Q: The target is an Imm63 family immunity protein from Rhizobium, possibly a single domain of it: MGKQHVEKGRDRDRFLEVAHKIGLPTGKAIVQFQGDGMATPYVDLKDNEDIYYVVEERGVEPERVKCSSIVNVLYLLFSDITHDMASNHAATHGKPGTDFRRLMFQEQLRLLELASKEWRLKRELEIKEVLRKAPYNDGMS

The starting minibinder is: LKEKRKKLKFIIENIEEEIKQADKLLEEFKKEGKEDDFDARIVKRIRRELVRSANNLKKIYEKLKKEEEKEQ

Modelled complex:
């Protein structure tokens, strides 16, 4: 067993710990280490232990981010995961006449705080920048 | 089932309108030569997230539509 297999196992354990904290079902808590051509984020762990967060679609990499640590990779992965969870929540509980993003962002921040107060704060700043450029637009029901 | 599907359609259309607004912002950044600025990268990230939400909800929408057609 090479060093790369040990690192993937350790990364998988850290991933599962966070998934448990945010209530992601065990059957959905899967870390991908290679692209599936469908823009699913994955972790590219290099032999020299460099870590990349990668989004790949049809062999094109619109996003490839070198991460300084596993914690940075986990933030990116769980920002995507909590966004999907929050989108489903907002689709279920949303009110007519309100911007979909209101409930989605609120729920995403709640989920990220369960994982890390630092992750919630980081995402909250990102959301503030989005809303400064694209304010909520109620009335789109 | 039909009511849930119609509600989902409105939500998807709202998301797609928000994607259009993000595209307008990105085009403004490009015209100003600021497409690599921090603000532009944030808008790109949110646009990608909105597209992902729309695609996921469209899959659910099509599944519900097929179930309604089987019941008729």
């Amino acid at each position: 067993m090479g060093k790369q297999h040990v690192e993937k196992g350790r990364d998988r354990d850290r991933f599962l710990e966070v998934a448990h904290k945010i209530g992601l079902p065990t059957g959905k808590a899967i870390v991908q280490f290679q692209g599936d051509g469908m823009a699913t984020p994955y972790v590219d762990l290099k032999d020299n232990e460099d870590i990349y967060y990668v989004v790949e679609e049809r062999g094109v990499e619109p996003e490839r981010v070198k991460c300084s640590s596993i914690v940075n990779v986990l933030y990116l992965l769980f920002s995507d995961i909590t966004h999907d969870m929050a989108s489903n929540h907002a689709a279920t509980h949303g009110k007519p006449g309100t911007d979909f993003r209101r409930l989605m962002f609120q729920e995403q921040l709640r989920l990220l705080e369960l994982a890390s107060k630092e992750w919630r704060l980081k995402r909250e700043l990102e959301i503030k920048e989005v809303l400064r450029k694209a304010p909520y637009n109620d009335g789109m029901s | 089932l039909k009511e849930k599907r119609k509600k989902l359609k409105f939500i998807i259309e709202n998301i797609e309108e928000e994607i259009k607004q993000a595209d307008k912002l990105l085009e403004e950044f490009k015209k100003e030569g600021k497409e690599d600025d921090f603000d532009a990268r944030i808008v790109k990230r949110i646009r990608r997230e909105l597209v992902r939400s729309a695609n996921n909800l469209k899959k659910i929408y099509e599944k519900l539509k097929k179930e309604e057609e089987k019941e008729q």

A: All structures and outcomes here are computed from predicted models of the interface, not measured.

Q: The first design puts proline in place of the binder's Asp39, valine in place of Ile42 and phenylalanine in place of Arg52. The starting binder has no reliable placement on the target, so their contacts are unknown. Any predicted binding penalty?

A: Yes, a penalty. The placement remains uncertain, so contacts cannot explain it.

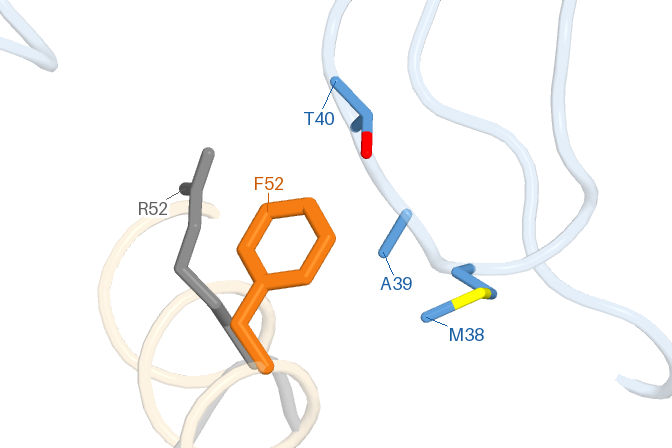
Phenylalanine in place of Arg52 near target Met38, Ala39 and Thr40, with the old binder overlaid on the new pose, the old side chain gray, the new orange and target residues blue. These views use one predicted model apiece and draw its polar contacts as dashes; the description keeps to bonds found in a majority of the models.

Q: What is the expected affinity change with glutamine in place of Arg45 and glycine in place of Ser53, whose contacts are also unknown?

A: A decrease, again with no dependable pose. Glycine tends to destabilize helices, which might contribute.

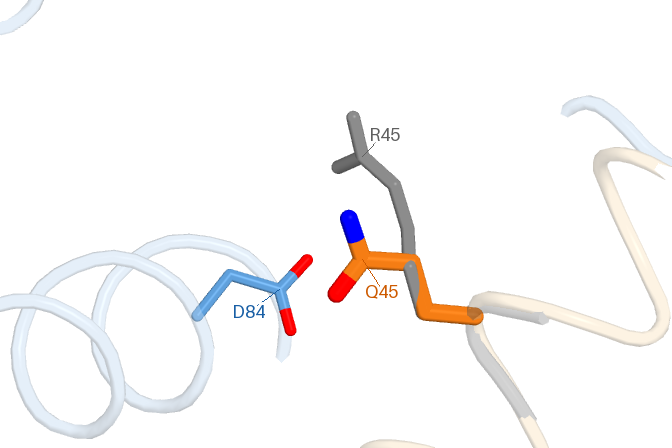
Glutamine in place of Arg45, overlaid in the new pose near target Asp84.

Q: Would tyrosine in place of Phe38 and histidine in place of Glu49, both in the second helix, help or hurt the modelled interaction?

A: Hurt. Neither position has trustworthy contacts before or after.

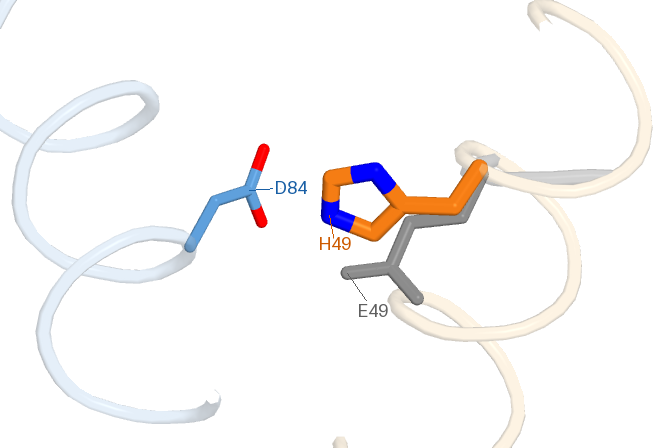
Histidine in place of Glu49, overlaid in the new pose near target Asp84.

Q: I'm considering ordering tryptophan in place of Glu17 with tyrosine in place of Glu49, one on each helix. Is predicted binding better or worse?

A: Worse. Trading these acids for aromatic rings leaves the pose unresolved.

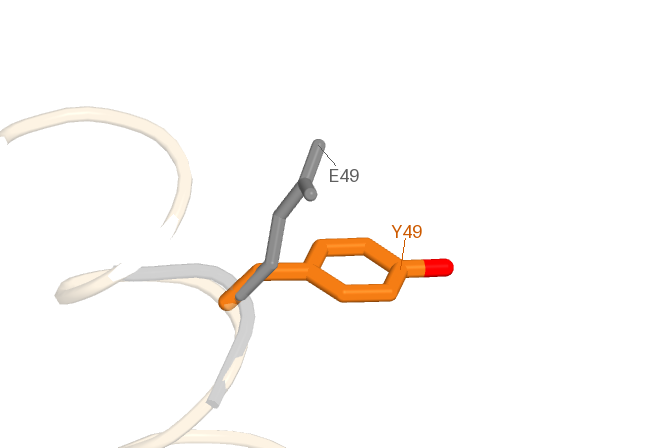
Tyrosine in place of Glu49, overlaid in the new pose, with no target residue close enough to draw.

Q: In the model, do glutamine in place of Phe29 and lysine in place of Asn56 tighten or loosen the complex?

A: Neither; it is about the same, and still without a clear pose. The starting sequence remains the working design.

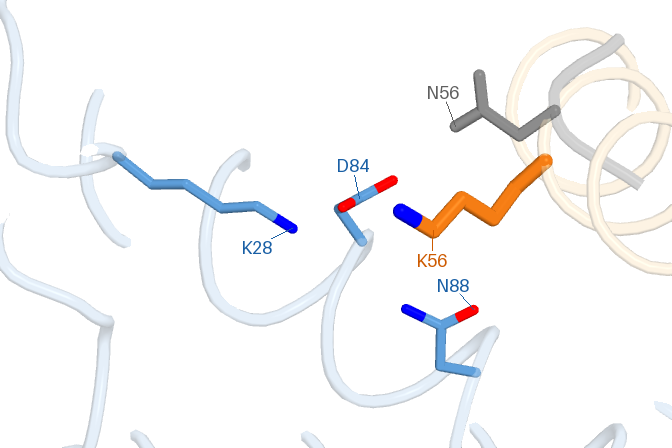
Lysine in place of Asn56, with target Lys28, Asp84 and Asn88.

Q: What's the predicted verdict on tryptophan in place of Asp39, phenylalanine in place of Arg45 and tryptophan in place of Ile46?

A: Unfavorable, with weaker binding. This added bulk on the second helix does not settle the binder on the target.

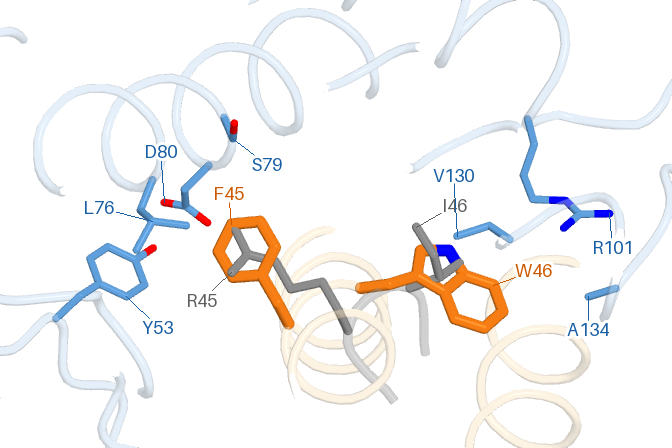
Phenylalanine in place of Arg45 and tryptophan in place of Ile46, with target residues including Leu76, Asp80, Arg101 and Val130.

Q: Any computed penalty from proline in place of Arg45 and glutamate in place of Leu57?

A: Yes. There is no reliable interface to inspect, though a proline in mid-helix breaks backbone hydrogen bonding and could be responsible.

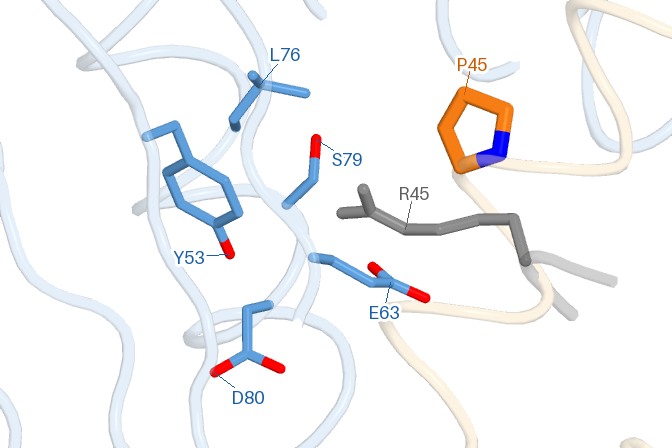
Proline in place of Arg45, with target Tyr53, Glu63, Leu76, Ser79 and Asp80.

Q: What is the expected affinity change for phenylalanine in place of Arg52 by itself?

A: A decrease. This change is unfavorable even alone, but the uncertain pose leaves the reason open.

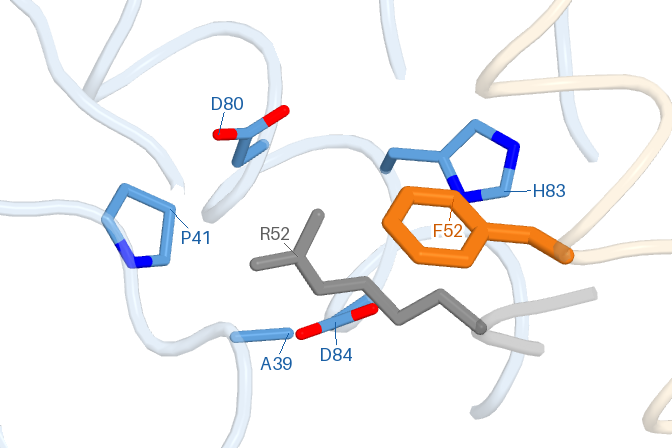
Phenylalanine in place of Arg52, with target Ala39, Pro41, Asp80, His83 and Asp84.

Q: Would methionine in place of Ile46, another second-helix residue without established contacts, help or hurt the predicted interaction?

A: Help, greatly, and this becomes the working design. The binder now has a credible pose, with Met46 against the target's Arg101, Val130 and Ala134. Its flexible, unbranched side chain probably fits this partly nonpolar patch better than branched isoleucine.

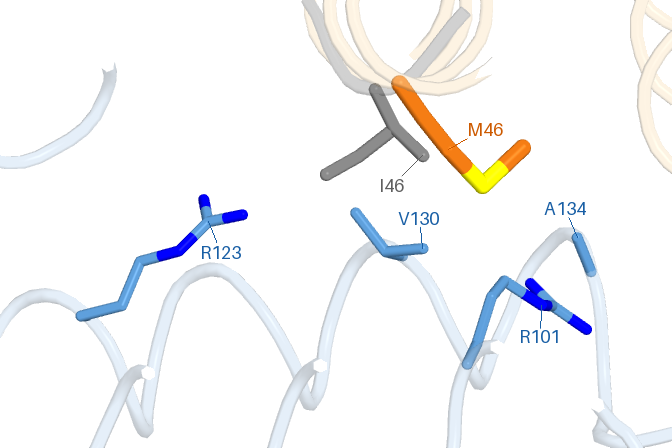
Methionine in place of Ile46, with target Arg101, Arg123, Val130 and Ala134.

Q: Take tyrosine in place of Ile15 and histidine in place of Glu49. Ile15 rests on target Phe100. Glu49 packs and forms a backbone hydrogen bond with target His83, and pairs with Arg123, but lies near the like-charged Asp80. Is this a better or worse one to order?

A: Far worse; predicted binding drops and the reliable pose is lost. Tyrosine may crowd target Phe100, or histidine may fit poorly among those polar partners, but the two changes cannot be separated.

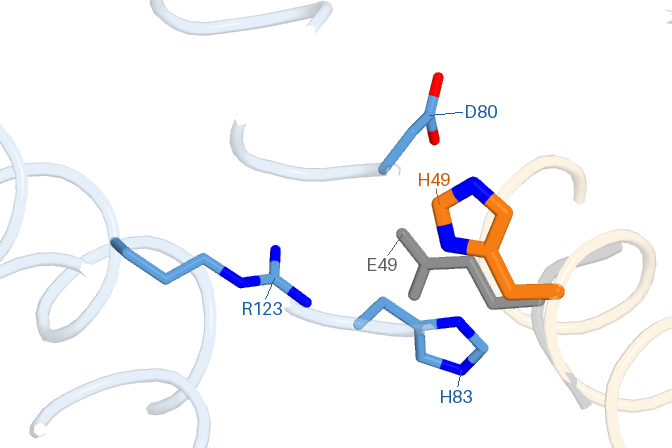
Histidine in place of Glu49, laid onto the earlier pose beside target Asp80, His83 and Arg123.

Q: Now threonine in place of Ile11, tyrosine in place of Glu18 and valine in place of Ile42. On the target, Ile11 touches Ala91 and Phe100, and Ile42 touches Glu129 and Val130. Glu18 pairs with Arg101, hydrogen bonds to the Phe100 backbone and touches Met140, but sits near acidic Asp99. Does the modelled complex tighten or loosen?

A: It tightens, and all three are carried forward. Thr11 keeps the same partners and Val42 shifts to target Glu126. Tyr18 hydrogen bonds to target Asp99 and Arg101, packing against both as well as Phe100 and Met140. Replacing a repelled charge with a hydrogen-bonding ring plausibly helps, although no change is isolated.

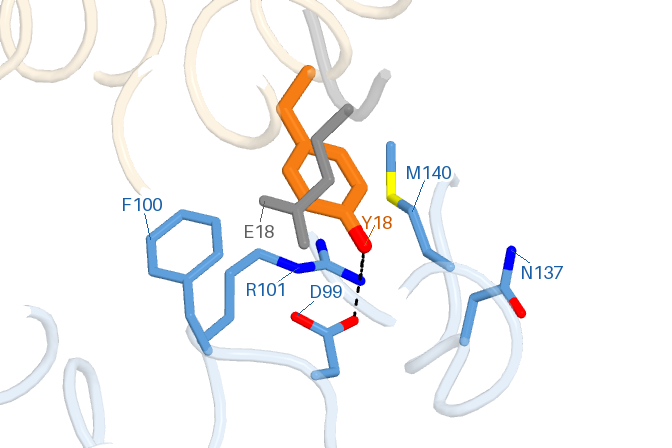
Tyrosine in place of Glu18, with target Asp99, Phe100, Arg101, Asn137 and Met140.

Q: Asp39 forms salt bridges with target Arg132 and Lys133, while lying against the like-charged Glu129. What's the computed verdict on lysine in place of Asp39?

A: Strongly unfavorable. Lys39 still touches target Glu129, but loses both bridges and brings positive charge near Arg132. The binder's Phe29 also leaves target Lys133. The two basic neighbors appear to matter more than the acidic one.

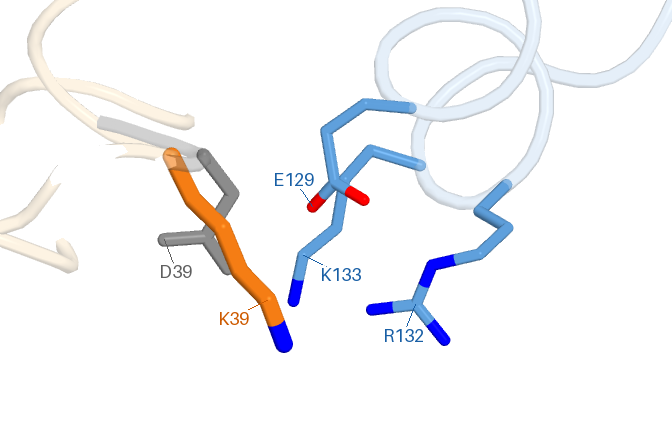
Lysine in place of Asp39, with target Glu129, Arg132 and Lys133.

Q: Any predicted penalty from glutamine in place of Asn14, which lies against target Phe100?

A: None; it's a bonus, and it joins the working design. Gln14 keeps that contact, hydrogen bonds to the Phe100 backbone and reaches target Met140. One extra methylene probably brings the amide within reach of this loop and helix.

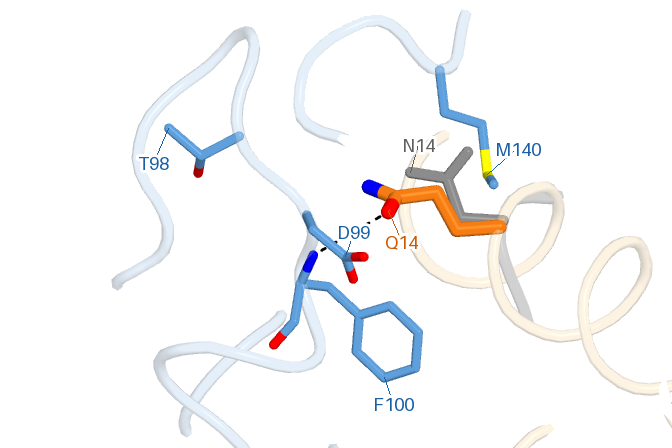
Glutamine in place of Asn14, with target Thr98, Asp99, Phe100 and Met140.

Q: Consider phenylalanine in place of Arg45 and valine in place of Met46. Arg45 touches target Leu76 and pairs with Glu126, though near the positive Arg123. Met46 now contacts target Arg123, Ile127 and Val130. What is the expected affinity change?

A: A large decrease, and the binder sits differently. Phe45 meets target Glu126 with no salt bridge, and Val46 touches Val130 and Lys133. Losing the charge pair and methionine's reach could both matter.

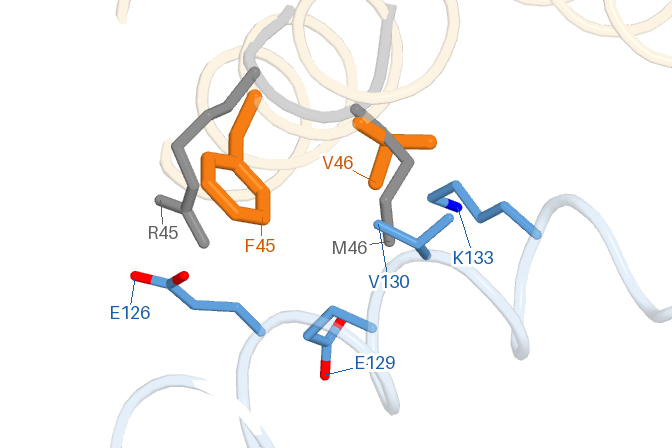
Valine in place of Met46 and phenylalanine in place of Arg45, overlaid in the new pose with target Glu126, Glu129, Val130 and Lys133.

Q: Val42 contacts target Glu126, Leu50 leans on target His83, and Asn56 hydrogen bonds to target Asp84. Would isoleucine in place of Val42, glycine in place of Leu50 and glutamine in place of Asn56 help or hurt in the model?

A: Hurt, badly. Ile42 keeps its partner, but Gly50 has no lasting contact and Gln56 merely touches target Asp84. The binder's Gln14 and Tyr18 also lose their packing on target Phe100. Glycine is a plausible suspect, since it removes a side chain and weakens the helix, but it is not tested alone.

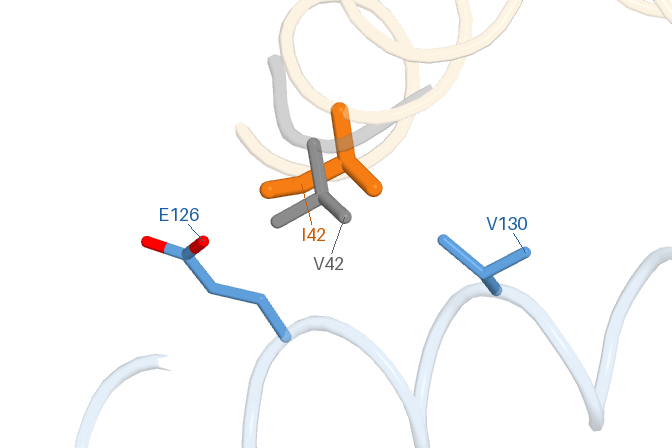
Isoleucine in place of Val42, with target Glu126 and Val130.

Q: Val43 only grazes target Lys133. If I order glutamate in place of Val43, should I expect better or worse binding?

A: Neither; the prediction is about the same, so valine stays. Glu43 just brushes target Val130, suggesting that this position contributes little to the interface.

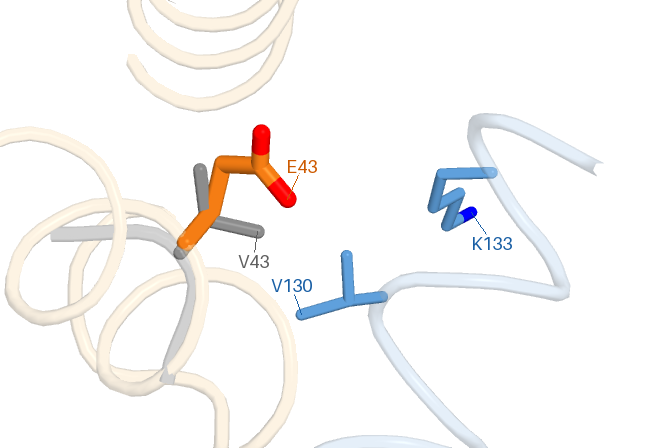
Glutamate in place of Val43, with target Val130 and Lys133.

Q: Try proline in place of Phe29, aspartate in place of Ser53 and threonine in place of Leu57. On the target, Phe29 packs against Lys133, Ser53 hydrogen bonds to His83, and Leu57 covers Asn88 and Ala91. Does the computed complex tighten or loosen?

A: It loosens considerably. Asp53 hydrogen bonds to target His83 and Ser87 and packs against His83, Phe100 and Met104. However, Pro29 makes no consistent contact and Thr57 hardly reaches target Ala91. Lost nonpolar packing and a disturbed first helix may outweigh the gains.

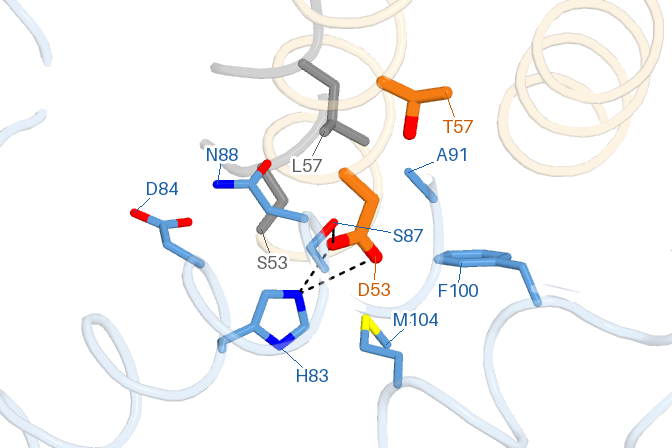
Aspartate in place of Ser53 and threonine in place of Leu57, with target residues including His83, Ser87, Asn88 and Ala91.

Q: What's the predicted verdict on asparagine in place of Val42, which sits against target Glu126?

A: Unfavorable, with weaker binding. Asn42 keeps the contact and adds a hydrogen bond to that residue's backbone, while the binder's Asn56 loses its bond to target Asp84. The new bond may not repay the cost of taking an amide out of water.

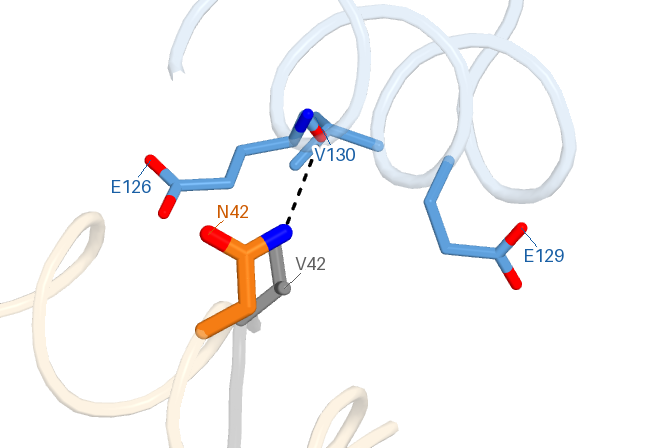
Asparagine in place of Val42, with target Glu126, Glu129 and Val130.

Q: Phe38 scarcely reaches target Glu126. Glu49 pairs with target Arg123 and packs against His83 and the like-charged Asp80. Any modelled penalty from tryptophan in place of Phe38 and glutamine in place of Glu49?

A: None; it's a bonus, and both are kept. Trp38 lies against target Glu126 and Glu129. Gln49 retains the packing and hydrogen bonds to target Ser79, Asp80 and Arg123. A neutral amide can serve both acidic and basic neighbors without repulsion, and the larger ring covers more surface, so either could explain the gain.

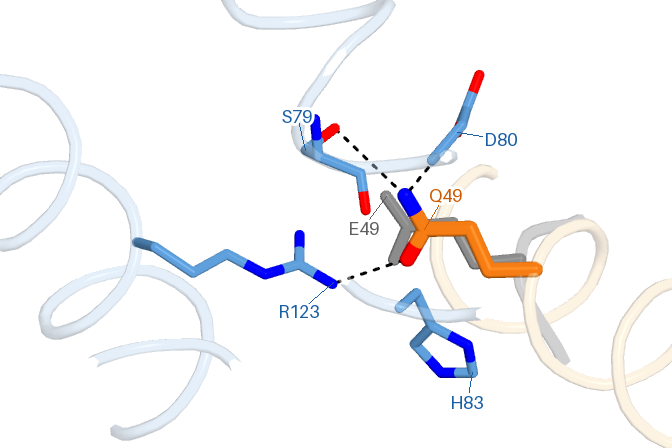
Glutamine in place of Glu49, with target Ser79, Asp80, His83 and Arg123.

Q: Which design is best overall?

A: That last one, predicted to bind far better than the start and with a confident interface. It carries Thr11, Gln14, Tyr18, Trp38, Val42, Met46 and Gln49.

Its sequence is: LKEKRKKLKFTIEQIEEYIKQADKLLEEFKKEGKEDDWDARVVKRMRRQLVRSANNLKKIYEKLKKEEEKEQ

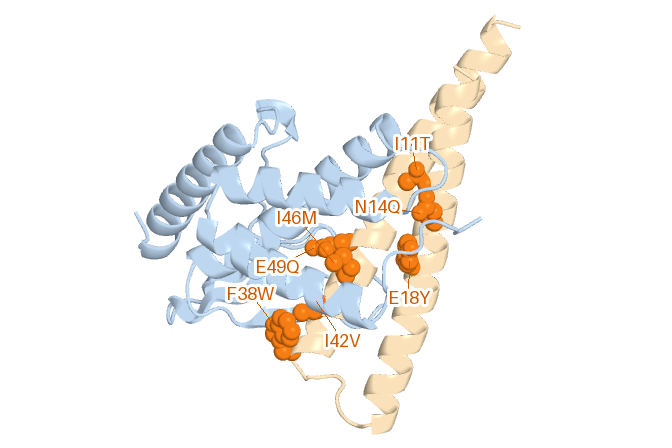
The final complex, with the target pale blue, the binder pale orange and side chains that differ from the start as orange spheres.

Q: What does this target want from a binder?

A: The predictions favor two helices with distinct jobs. The first surrounds target Phe100, using Thr11 and Ile15 for packing, a long amide at 14 to reach the target's backbone, and a hydrogen-bonding aromatic at 18 for target Asp99 and Arg101.

On the second helix, the clearest preferences are flexible, nonpolar methionine at 46, finally lodged against target Phe105 and Val130, and an acid at 39 facing target Lys133. Valine is favored over asparagine at 42. Tryptophan at 38 and neutral glutamine at 49 are supported as a pair.

The final model also has Arg45 pairing with target Glu126, Arg48 with Glu63 and Asp80, and Arg52 with Asp84. The binder's Ser53 adds hydrogen bonds, while Phe29, Leu50 and Leu57 supply packing.

The predictions argue against lysine at 39 and phenylalanine at 52. With less certainty, because these changes come in combinations, they also disfavor replacing Arg45, shrinking the packing residues, and putting proline or glycine in the helices.